Designing a nanobody against 2-dehydro-3-deoxy-phosphogluconate aldolase

The target is 2-dehydro-3-deoxy-phosphogluconate aldolase from Bacillota.

Target sequence: MCGLPKKLQCNEGDKQMEKYIPVVVIKELEEVDKILPALKANGINCAEITFRTSCAAEAIKLALEKYTDMLIGAGTVINAEQCEAALKAGAKFIVSPGLSVAVAKICNEKNIPYYPGCVTPTEIMQALELGITTVKFFPANVYGGLKALKALSGPFPQVKFIPTGGVDRSNIDEFLSFDKIAAIGGSFFVKEALAKMEEK

Starting nanobody, numbered sequentially rather than by an antibody scheme: EVQLVESGGGLVQPGGSLTLSCAASGFTVIHYAIAWYRQAPGKKRELVAGIEILGFTDYDDSVKGRFTISRDNAKNSVYLQMNSLRAEDTAVYYCARYKPSGPNSKPDVWGQGTLVTVSS

Structure prediction before any mutation:
């Protein structure tokens, strides 16, 4: 059963917001108290804080301490050292742009969800061998978008996808209509949430 | 302390509806995968529906189209909406938390259960 009627999944905004993973870059710790409340005010209770800045681990720790009702994970985790730092900070999930066996093994030992980037059948097969059934599809627009996802789902009916890259308001509903989408990743959620807070 | 408390069970006629609630305390539901199980008399406990940390839901084939799992983060609760109930849905329903959220996860916390009886 994708047994939820599409009518129950009709895009009443708050219900669809549970499937959003904002990709958040924290340049200064003070931004945690600006960005996360803006996301919450717009019905988004999840954030992927990326390891693209030196304060990423500290930002994750602060976010979890102050916003205990949010799901906070780490993104752009490309090696074991970053994975250990993210988990020490309390991250509830780990995201990589590709598949790292070292990161997958750490996450498996710690029982933490790992969402690696997979865009080819071989990468998906490798994820499955590691026990991973939910994968990021990144960058989604570069690798064929929804058309590619539908094609990949045929041989891998047990796999769910998190398309990230090139998803915005013009196409997000199209992605959300596909029942193998676990969530949508994107940085545009942050810009939109902050813009709406400024208009108040 | 970590607890799950089910409520909402009762007697209902075939074709009827019930909403089960699972209230969590001692942890935040959005940080864990949560599932509903059921156990009919003389049978083993079976998975009915689950909701993952990202909000993705999955269902046993026998309940697809009739049951809906949902999560209310503000109330720290998970729900099971059961529609078009049948006699074979009669069971004690349990909610469960998966401490490990990965592919090797097993439930680590169980509620006490709530009885659903579907009888004319």
């Amino acid at each position: 059963m994708c047994g939820l009627p599409k009518k129950l999944q009709c895009n009443e905004g708050d219900k669809q917001m549970e499937k959003y993973i904002p990709v958040v870059v924290i340049k200064e710790l003070e931004e945690v108290d600006k960005i996360l409340p803006a996301l919450k005010a717009n019905g988004i209770n999840c954030a992927e804080i990326t390891f693209r800045t030196s304060c990423a681990a500290e930002a994750i720790k602060l976010a979890l301490e102050k916003y205990t009702d949010m799901l906070i994970g780490a993104g752009t985790v490309i090696n074991a050292e970053q994975c250990e730092a993210a988990l020490k900070a309390g991250a509830k999930f780990i995201v990589s742009p590709g598949l790292s066996v070292a990161v997958a093994k750490i996450c498996n030992e710690k029982n933490i969800p790992y969402y690696p980037g997979c865009v080819t059948p071989t990468e998906i097969m490798q994820a499955l061998e590691l026990g991973i059934t939910t994968v990021k599809f990144f960058p989604a627009n570069v690798y064929g978008g929804l058309k590619a996802l539908k094609a990949l789902s045929g041989p891998f009916p047990q796999v769910k996808f998190i398309p990230t890259g090139g998803v915005d308001r013009s196409n997000i509903d199209e992605f959300l209509s596909f029942d193998k989408i676990a969530a949508i990743g994107g940085s545009f959620f942050v810009k939109e949430a902050l813009a709406k807070m400024e208009e108040k | 302390e970590v607890q799950l408390v089910e409520s909402g069970g009762g007697l209902v006629q075939p074709g009827g509806s019930l909403t089960l609630s699972c209230a969590a305390s001692g942890f935040t539901v959005i940080h864990y995968a949560i599932a509903w199980y059921r156990q009919a008399p003389g049978k083993k406990r079976e998975l009915v529906a689950g909701i993952e940390i990202l909000g993705f839901t999955d269902y046993d084939d026998s309940v697809k189209g009739r049951f809906t799992i949902s999560r209310d983060n503000a109330k720290n609760s998970v729900y099971l909406q059961m529609n078009s109930l049948r006699a074979e849905d009669t069971a004690v329903y349990y909610c469960a938390r998966y401490k490990p959220s990965g592919p090797n996860s097993k439930p680590d916390v169980w509620g006490q259960g709530t009885l659903v009886t579907v009888s004319s």

All structures here are computed models of the complex, and the binding outcomes are predicted from them rather than measured.

1. The first candidate carries L54F, Y59I, P100Q and P103I. In the binder's CDR2 loop, Leu54 rests on target Ile21, Tyr115 and Ala183, and Tyr59 on Met1; in CDR3, Pro100 and Pro103 meet target Asn111 and Gly131. The modelled interaction gets weaker, so the starting design stays. Phe54 reaches further, adding target Cys46, Leu71, Phe93 and Ile162, but the binder shifts and the other changed positions keep little or no contact. Those losses may outweigh the added hydrophobic packing.

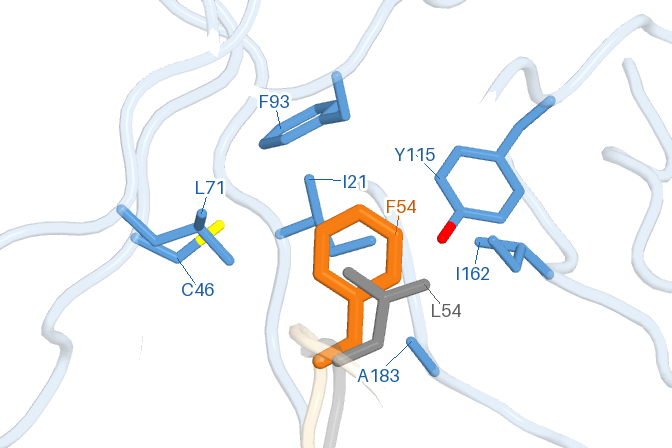
L54F, with the old side chain in gray, the new one in orange, and target residues including Ile21, Phe93 and Tyr115 in blue. In every panel, a dashed line is a polar contact in that particular model; the discussion ignores those that don't recur across predictions.

2. Next come H31D and F56Y. Binder His31, in CDR1, hydrogen-bonds to the backbone of target Met70 and lies against Leu71 and Lys92, while binder Phe56 covers target Lys160 and Ala182. Computed binding goes down sharply, and the candidate is dropped. It has no reliable placement, so its contacts are unknown. One possibility is that burying aspartate's charge beside target Leu71 is costly.

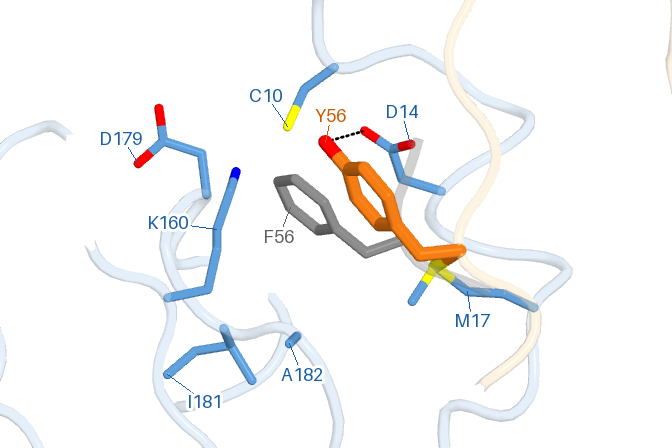
F56Y with target residues including Lys160, Asp179 and Ala182.

3. H31F and F56S replace the same binder residues, the histidine by target Met70 and the phenylalanine on target Lys160. The pair is expected to enhance affinity, and this becomes the best design so far. Phe31 gives up the hydrogen bond but lies against target Met70, Leu71 and Lys92; Ser56 hydrogen-bonds to target Lys160 and still touches Ala182. The binder repositions, adding hydrogen bonds from its Thr57 backbone to target Lys160 and from its Asn73 to the backbone of target Asp69. A nonpolar ring plausibly suits the first patch and a small hydroxyl the lysine, though their shares cannot be separated.

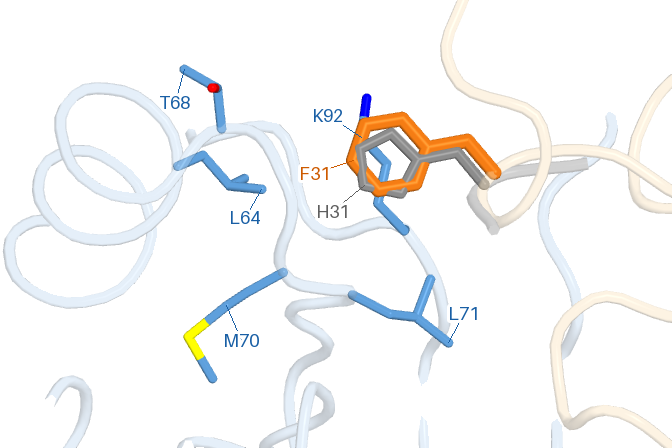
H31F with target residues including Met70, Leu71 and Lys92.

4. With Phe31 and Ser56 carried forward, this candidate adds I53W, D58Y, K99Y and P103S. Binder Ile53 sits on target Leu71, Phe93 and Pro113, and Asp58 forms a salt bridge with target Lys160. Binder Lys99 and Pro103 touch target Asn111 and Asn108. The modelled interaction gets much weaker, with no dependable arrangement of the partners. Tryptophan may be too large for the isoleucine's space, and tyrosine cannot replace aspartate's charge.

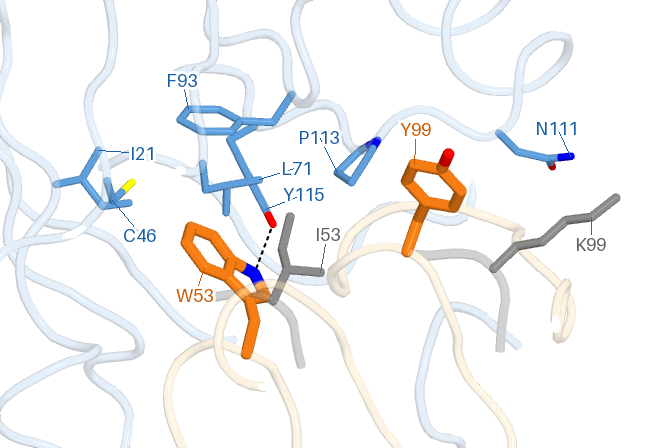
I53W and K99Y with target residues including Leu71, Phe93, Asn111 and Pro113.

5. A35W and E52W put tryptophans where binder Ala35 grazes target Leu4 and Glu52 leans on target Cys2. Computed binding falls far below that of the best design so far. The model cannot place this binder with confidence. Two bulky rings may crowd the bases of its loops, but there are no contacts to confirm that.

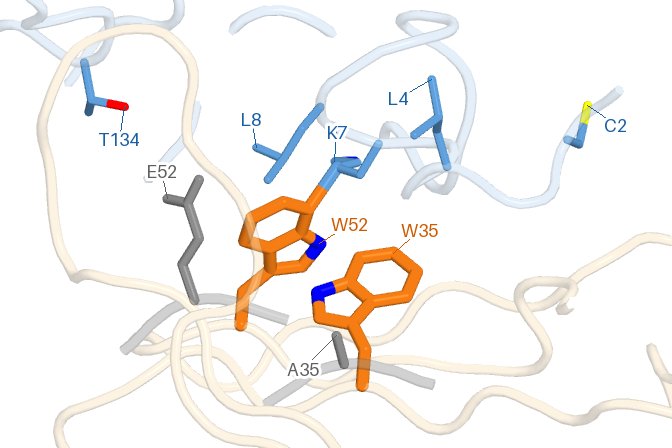
E52W and A35W with target residues including Cys2, Leu4 and Leu8.

6. The changes are E52A, S56E, P100L and S101R. Binder Glu52 touches target Cys2, and Ser56 bonds to target Lys160. Binder Pro100 and Ser101 hydrogen-bond to the target backbone at Gly3 and Met1, and both touch Pro113. This set is expected to reduce affinity greatly, and no trustworthy complex emerges. Glutamate could in principle pair with the lysine, but the larger side chains in both loops may disturb the fit.

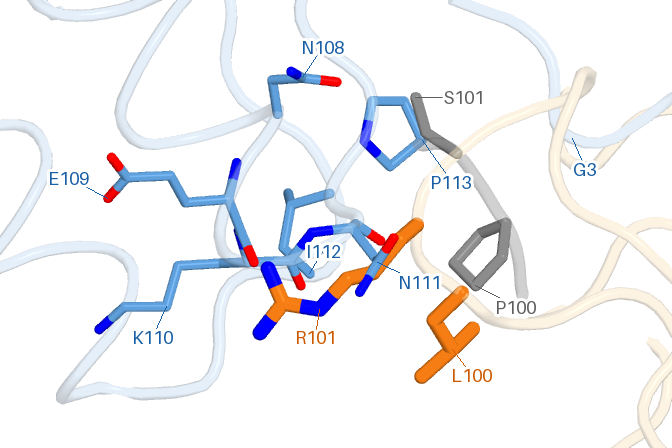
S101R and P100L laid onto the earlier design's pose, with target residues including Gly3, Asn111 and Pro113.

7. This candidate combines F31H, Y98L, P100G and P103F. Binder Phe31 lies on target Met70, Leu71 and Lys92, and Tyr98 on target Gly3, Leu4 and Pro5; the two prolines contact target Gly3, Pro113 and Asn108. Computed binding goes down. His31 recovers its bond to target Met70, but Leu98 and Phe103 find no lasting partner, and Gly100 only brushes target Asn111. The loosened CDR3 probably costs more than a new salt bridge from binder Arg71 to target Glu18 returns.

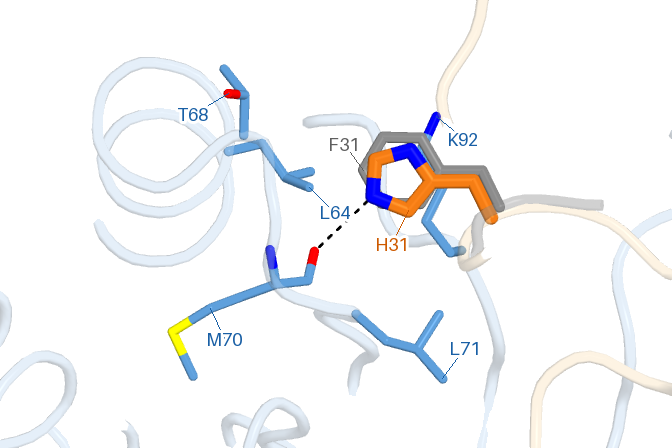
F31H with target residues including Met70, Leu71 and Lys92.

8. D58W and Y98F alter binder Asp58, which pairs with target Lys160 and touches Leu8 and Gln9, and binder Tyr98, which lies along target Gly3 to Pro5. The modelled interaction weakens substantially. Neither new ring holds a contact, and the displaced binder loses the packing of its Ser101 on target Ile112 and Pro113. Losing the salt bridge to Lys160 is a likely cause, although the missing tyrosine hydroxyl may also matter.

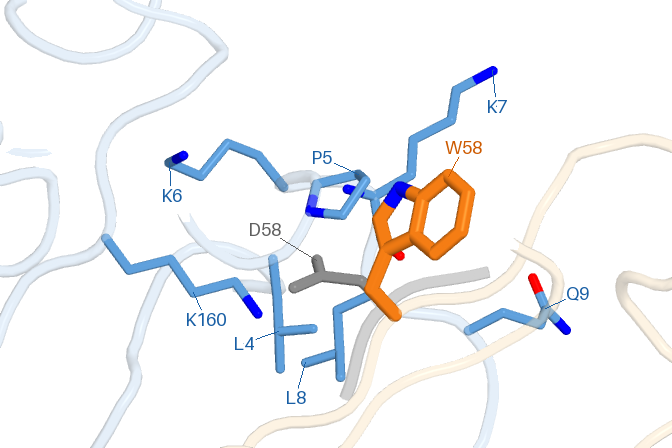
D58W with target residues including Leu8, Gln9 and Lys160.

9. F31I and P103G replace the binder's ring on target Met70, Leu71 and Lys92 and its proline on target Asn108. A large drop in computed binding follows, and the binder's position becomes uncertain. Isoleucine is hydrophobic, but its branched shape may substitute poorly for a flat ring. Glycine could also make CDR3 too flexible.

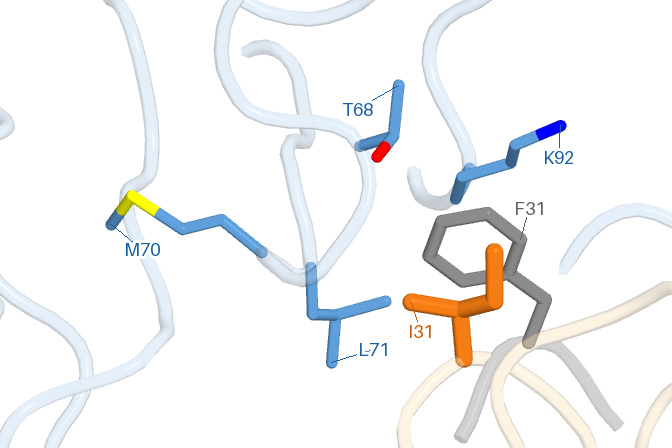
F31I with target Thr68, Met70, Leu71 and Lys92.

10. Here I51F, E52M, D58L and P100Q come together. In that order, the old binder residues skim target Leu4, touch Cys2, pair with Lys160 and bond to the Gly3 backbone. The combination is expected to reduce affinity markedly, and it yields no convincing docked structure. Leucine is close to aspartate in shape but has no charge, so the forfeited salt bridge is one suspect among several.

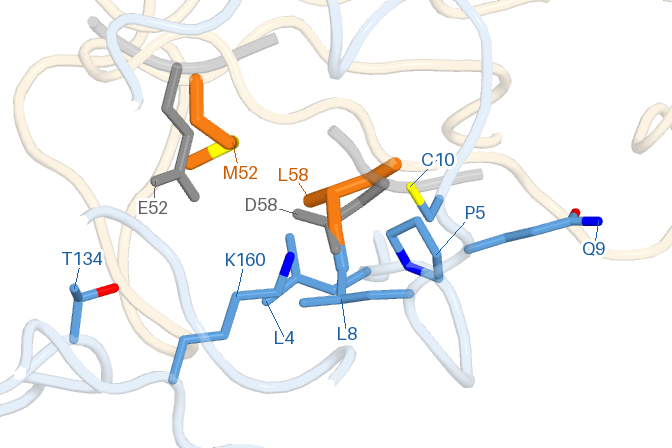
D58L and E52M with target residues including Leu8, Gln9 and Lys160.

11. The candidate carries A33T, I53Y, G102R and P103S. Binder Ala33 touches target Leu4, Ile53 sits on target Leu71, Phe93 and Pro113, and binder Gly102 and Pro103 lie by target Asn108. Computed binding goes down steeply, leaving no reliable contacts to read. As with tryptophan earlier, a large ring at binder position 53 may not fit, though the other changes could be responsible.

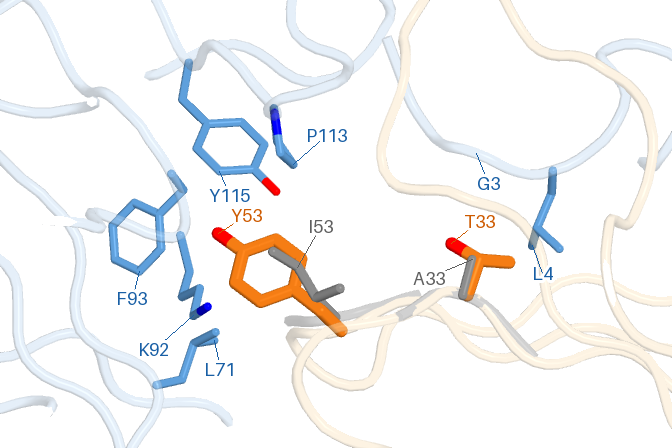
I53Y and A33T laid onto the earlier design's pose, with target residues including Leu4, Leu71 and Phe93.

12. F31H and S56F restore the starting residues, alongside P100G and P103F. The outgoing binder residues contact, respectively, the target's Leu71 patch, Lys160, Gly3 and Asn108. The modelled interaction becomes far weaker. His31 bonds to target Met70 but misses Leu71, Phe56 touches target Lys160 without a hydrogen bond, and both new CDR3 residues merely graze target Asn111. Binder Thr57 also loses its bond to Lys160, suggesting that the polar grip on this lysine matters.

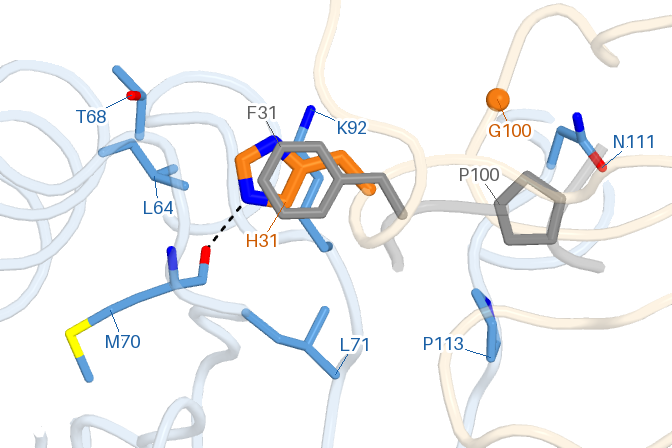
F31H and P100G with target residues including Met70, Lys92 and Asn111.

13. I51M, E52I, T57R and Y59K all fall in CDR2. Binder Ile51 and Glu52 lie by target Leu4 and Cys2, Thr57 hydrogen-bonds to target Asp14 and Lys160, and Tyr59 shares a backbone bond with target Gln9. These changes are expected to reduce affinity by a wide margin. No binding arrangement is credible. Extra positive charge near target Lys160 could be repulsive, but that is conjecture.

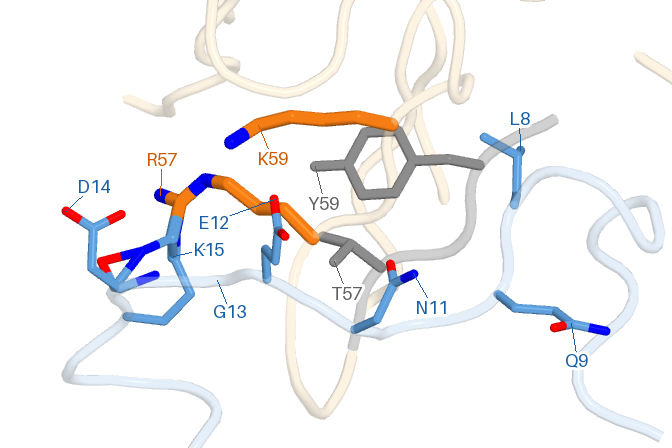
T57R and Y59K with target residues including Gln9, Asn11 and Asp14.

14. F31N, S56F, K99S and S101L span all three binder loops. Phe31 rests on the target's Leu71 patch, Ser56 bonds to target Lys160, Lys99 touches target Asn111, and Ser101 bonds to the backbone of target Met1. Computed binding is much lower, and the complex is too uncertain to inspect. Removing a ring and two hydrogen-bonding hydroxyls probably loosens several attachments at once.

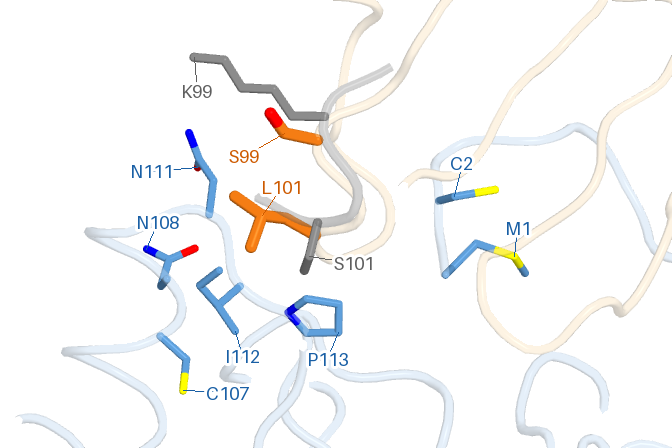
S101L and K99S with target residues including Met1, Asn111 and Ile112.

15. T28P and S56F change binder Thr28, in slight contact with target Thr68, and binder Ser56, a hydrogen-bond partner of target Lys160. The modelled interaction gets much weaker. Pro28 makes no stable contact, while Phe56 lies on target Lys160 and Ala182. The binder moves, its Thr57 losing the bond to Lys160 and its Ile53 leaving target Phe93. This fits a preference for serine at position 56, though proline may also distort CDR1.

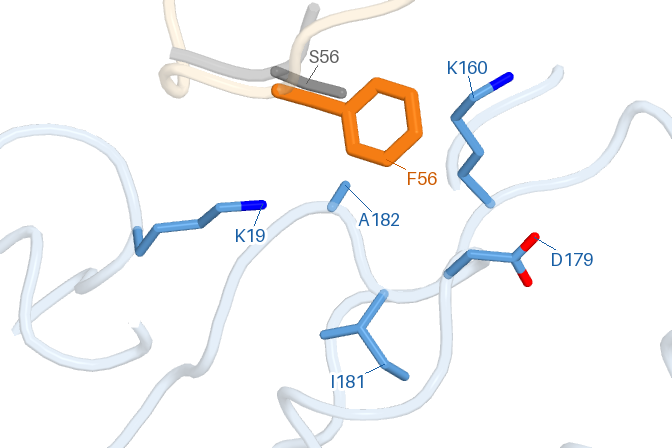
S56F with target residues including Lys160, Ile181 and Ala182.

16. F31T and D58F exchange the binder's ring on target Met70, Leu71 and Lys92 and its acid paired with target Lys160. Computed binding drops heavily. Thr31 reaches only target Lys92, and Phe58 has no steady partner. Binder Ile53 also comes off target Leu71 and Phe93, and Ser56 loses its bond to the target lysine. The replaced residues therefore seem to support neighbouring contacts as well as their own.

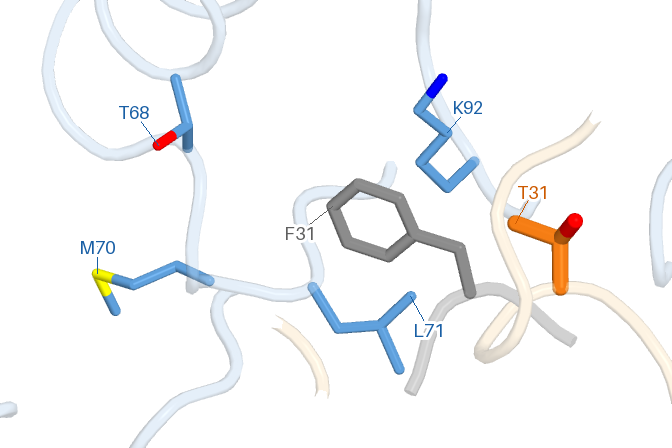
F31T with target Thr68, Met70, Leu71 and Lys92.

17. This candidate introduces T28K, E52D, L54F and P100G. Binder Thr28 grazes target Thr68, Glu52 touches target Cys2, Leu54 rests on target Ile21 and Tyr115, and Pro100 contacts target Gly3 and Pro113. Computed binding goes up, and all four changes enter the best design so far. Lys28 hydrogen-bonds to target Thr68 and forms a salt bridge with Asp69. Phe54 nestles among target Ile21, Cys46, Leu71, Phe93, Tyr115, Ile162 and Ala183. In the shifted complex, Gly100 makes a backbone bond with target Asn111, and Asp52 just reaches target Ala182. Fuller packing and the new polar contacts probably work together, since L54F and P100G each appeared in weaker candidates too.

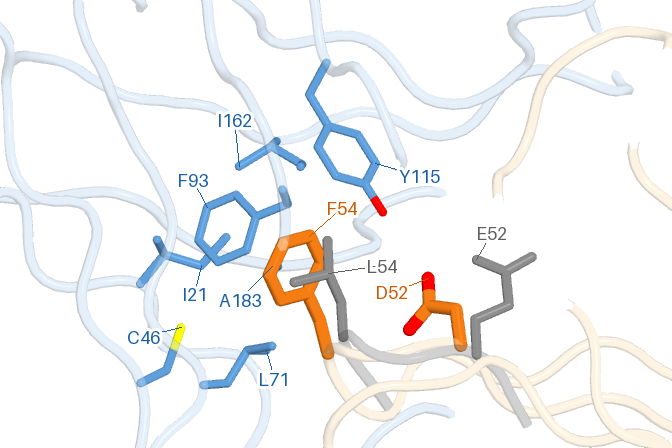
L54F and E52D with target residues including Ile21, Phe93, Tyr115 and Ile162.

18. I53V, D58E, K99T and N104T are made on that design. Binder Ile53 contacts target Leu71, Phe93, Pro113 and Tyr115, Asp58 pairs with target Lys160, and Lys99 and Asn104 touch target Asn111 and Asn108. The set is expected to reduce affinity severely and is discarded. Glu58 keeps the salt bridge, Thr99 keeps its contact, and Thr104 gains a hydrogen bond to target Asn108. However, Val53 retains only target Leu71, and binder Phe54 loses target Cys46 and Phe93. Eroded hydrophobic packing is the likeliest explanation, even though valine is just one carbon smaller.

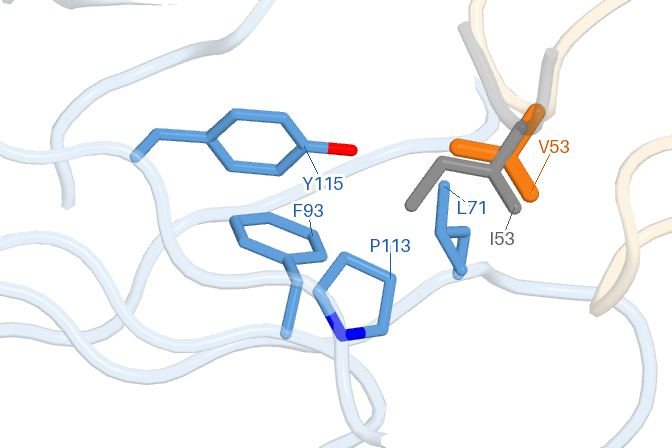
I53V with target Leu71, Phe93, Pro113 and Tyr115.

The best design overall is candidate 17, which carries T28K, H31F, E52D, L54F, F56S and P100G relative to the start. Its predicted binding is far stronger than the starting design's, with moderate confidence in the modelled interface.

Final sequence: EVQLVESGGGLVQPGGSLTLSCAASGFKVIFYAIAWYRQAPGKKRELVAGIDIFGSTDYDDSVKGRFTISRDNAKNSVYLQMNSLRAEDTAVYYCARYKGSGPNSKPDVWGQGTLVTVSS

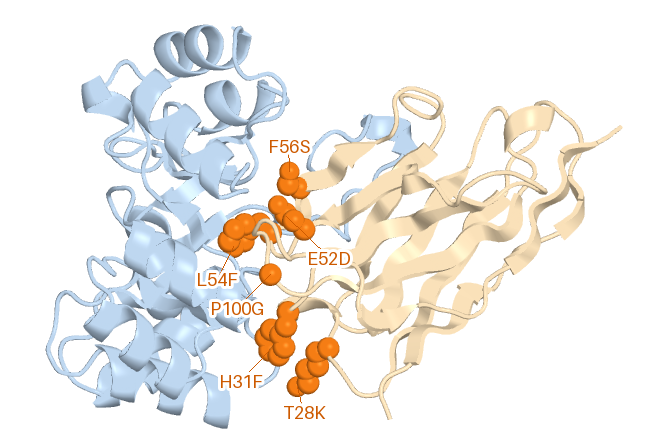
The whole final complex, with the target in pale blue, the binder in pale orange and the side chains that differ from the start as orange spheres.

The predictions favor a binder that fills the target's hydrophobic surface around Leu71, Phe93 and Tyr115, using isoleucine at 53 and phenylalanine at 54, with binder Ile30 and Phe31 alongside. Target Lys160 appears best served by polar partners: a small hydroxyl at binder position 56, the backbone at 57 and an acid at 58. At the edges, the favored design has a lysine at 28 facing target Thr68 and Asp69, and a CDR3 that stays against target Asn108 and Asn111, with glycine at 100 and proline at 103.

The predictions disfavor candidates with larger rings or a shorter side chain at 53, replacements for phenylalanine at 31, bulky residues at 56, uncharged residues at 58, or a CDR3 that pulls away from the target. Because every candidate combines changes, these preferences are inferences about residues working together.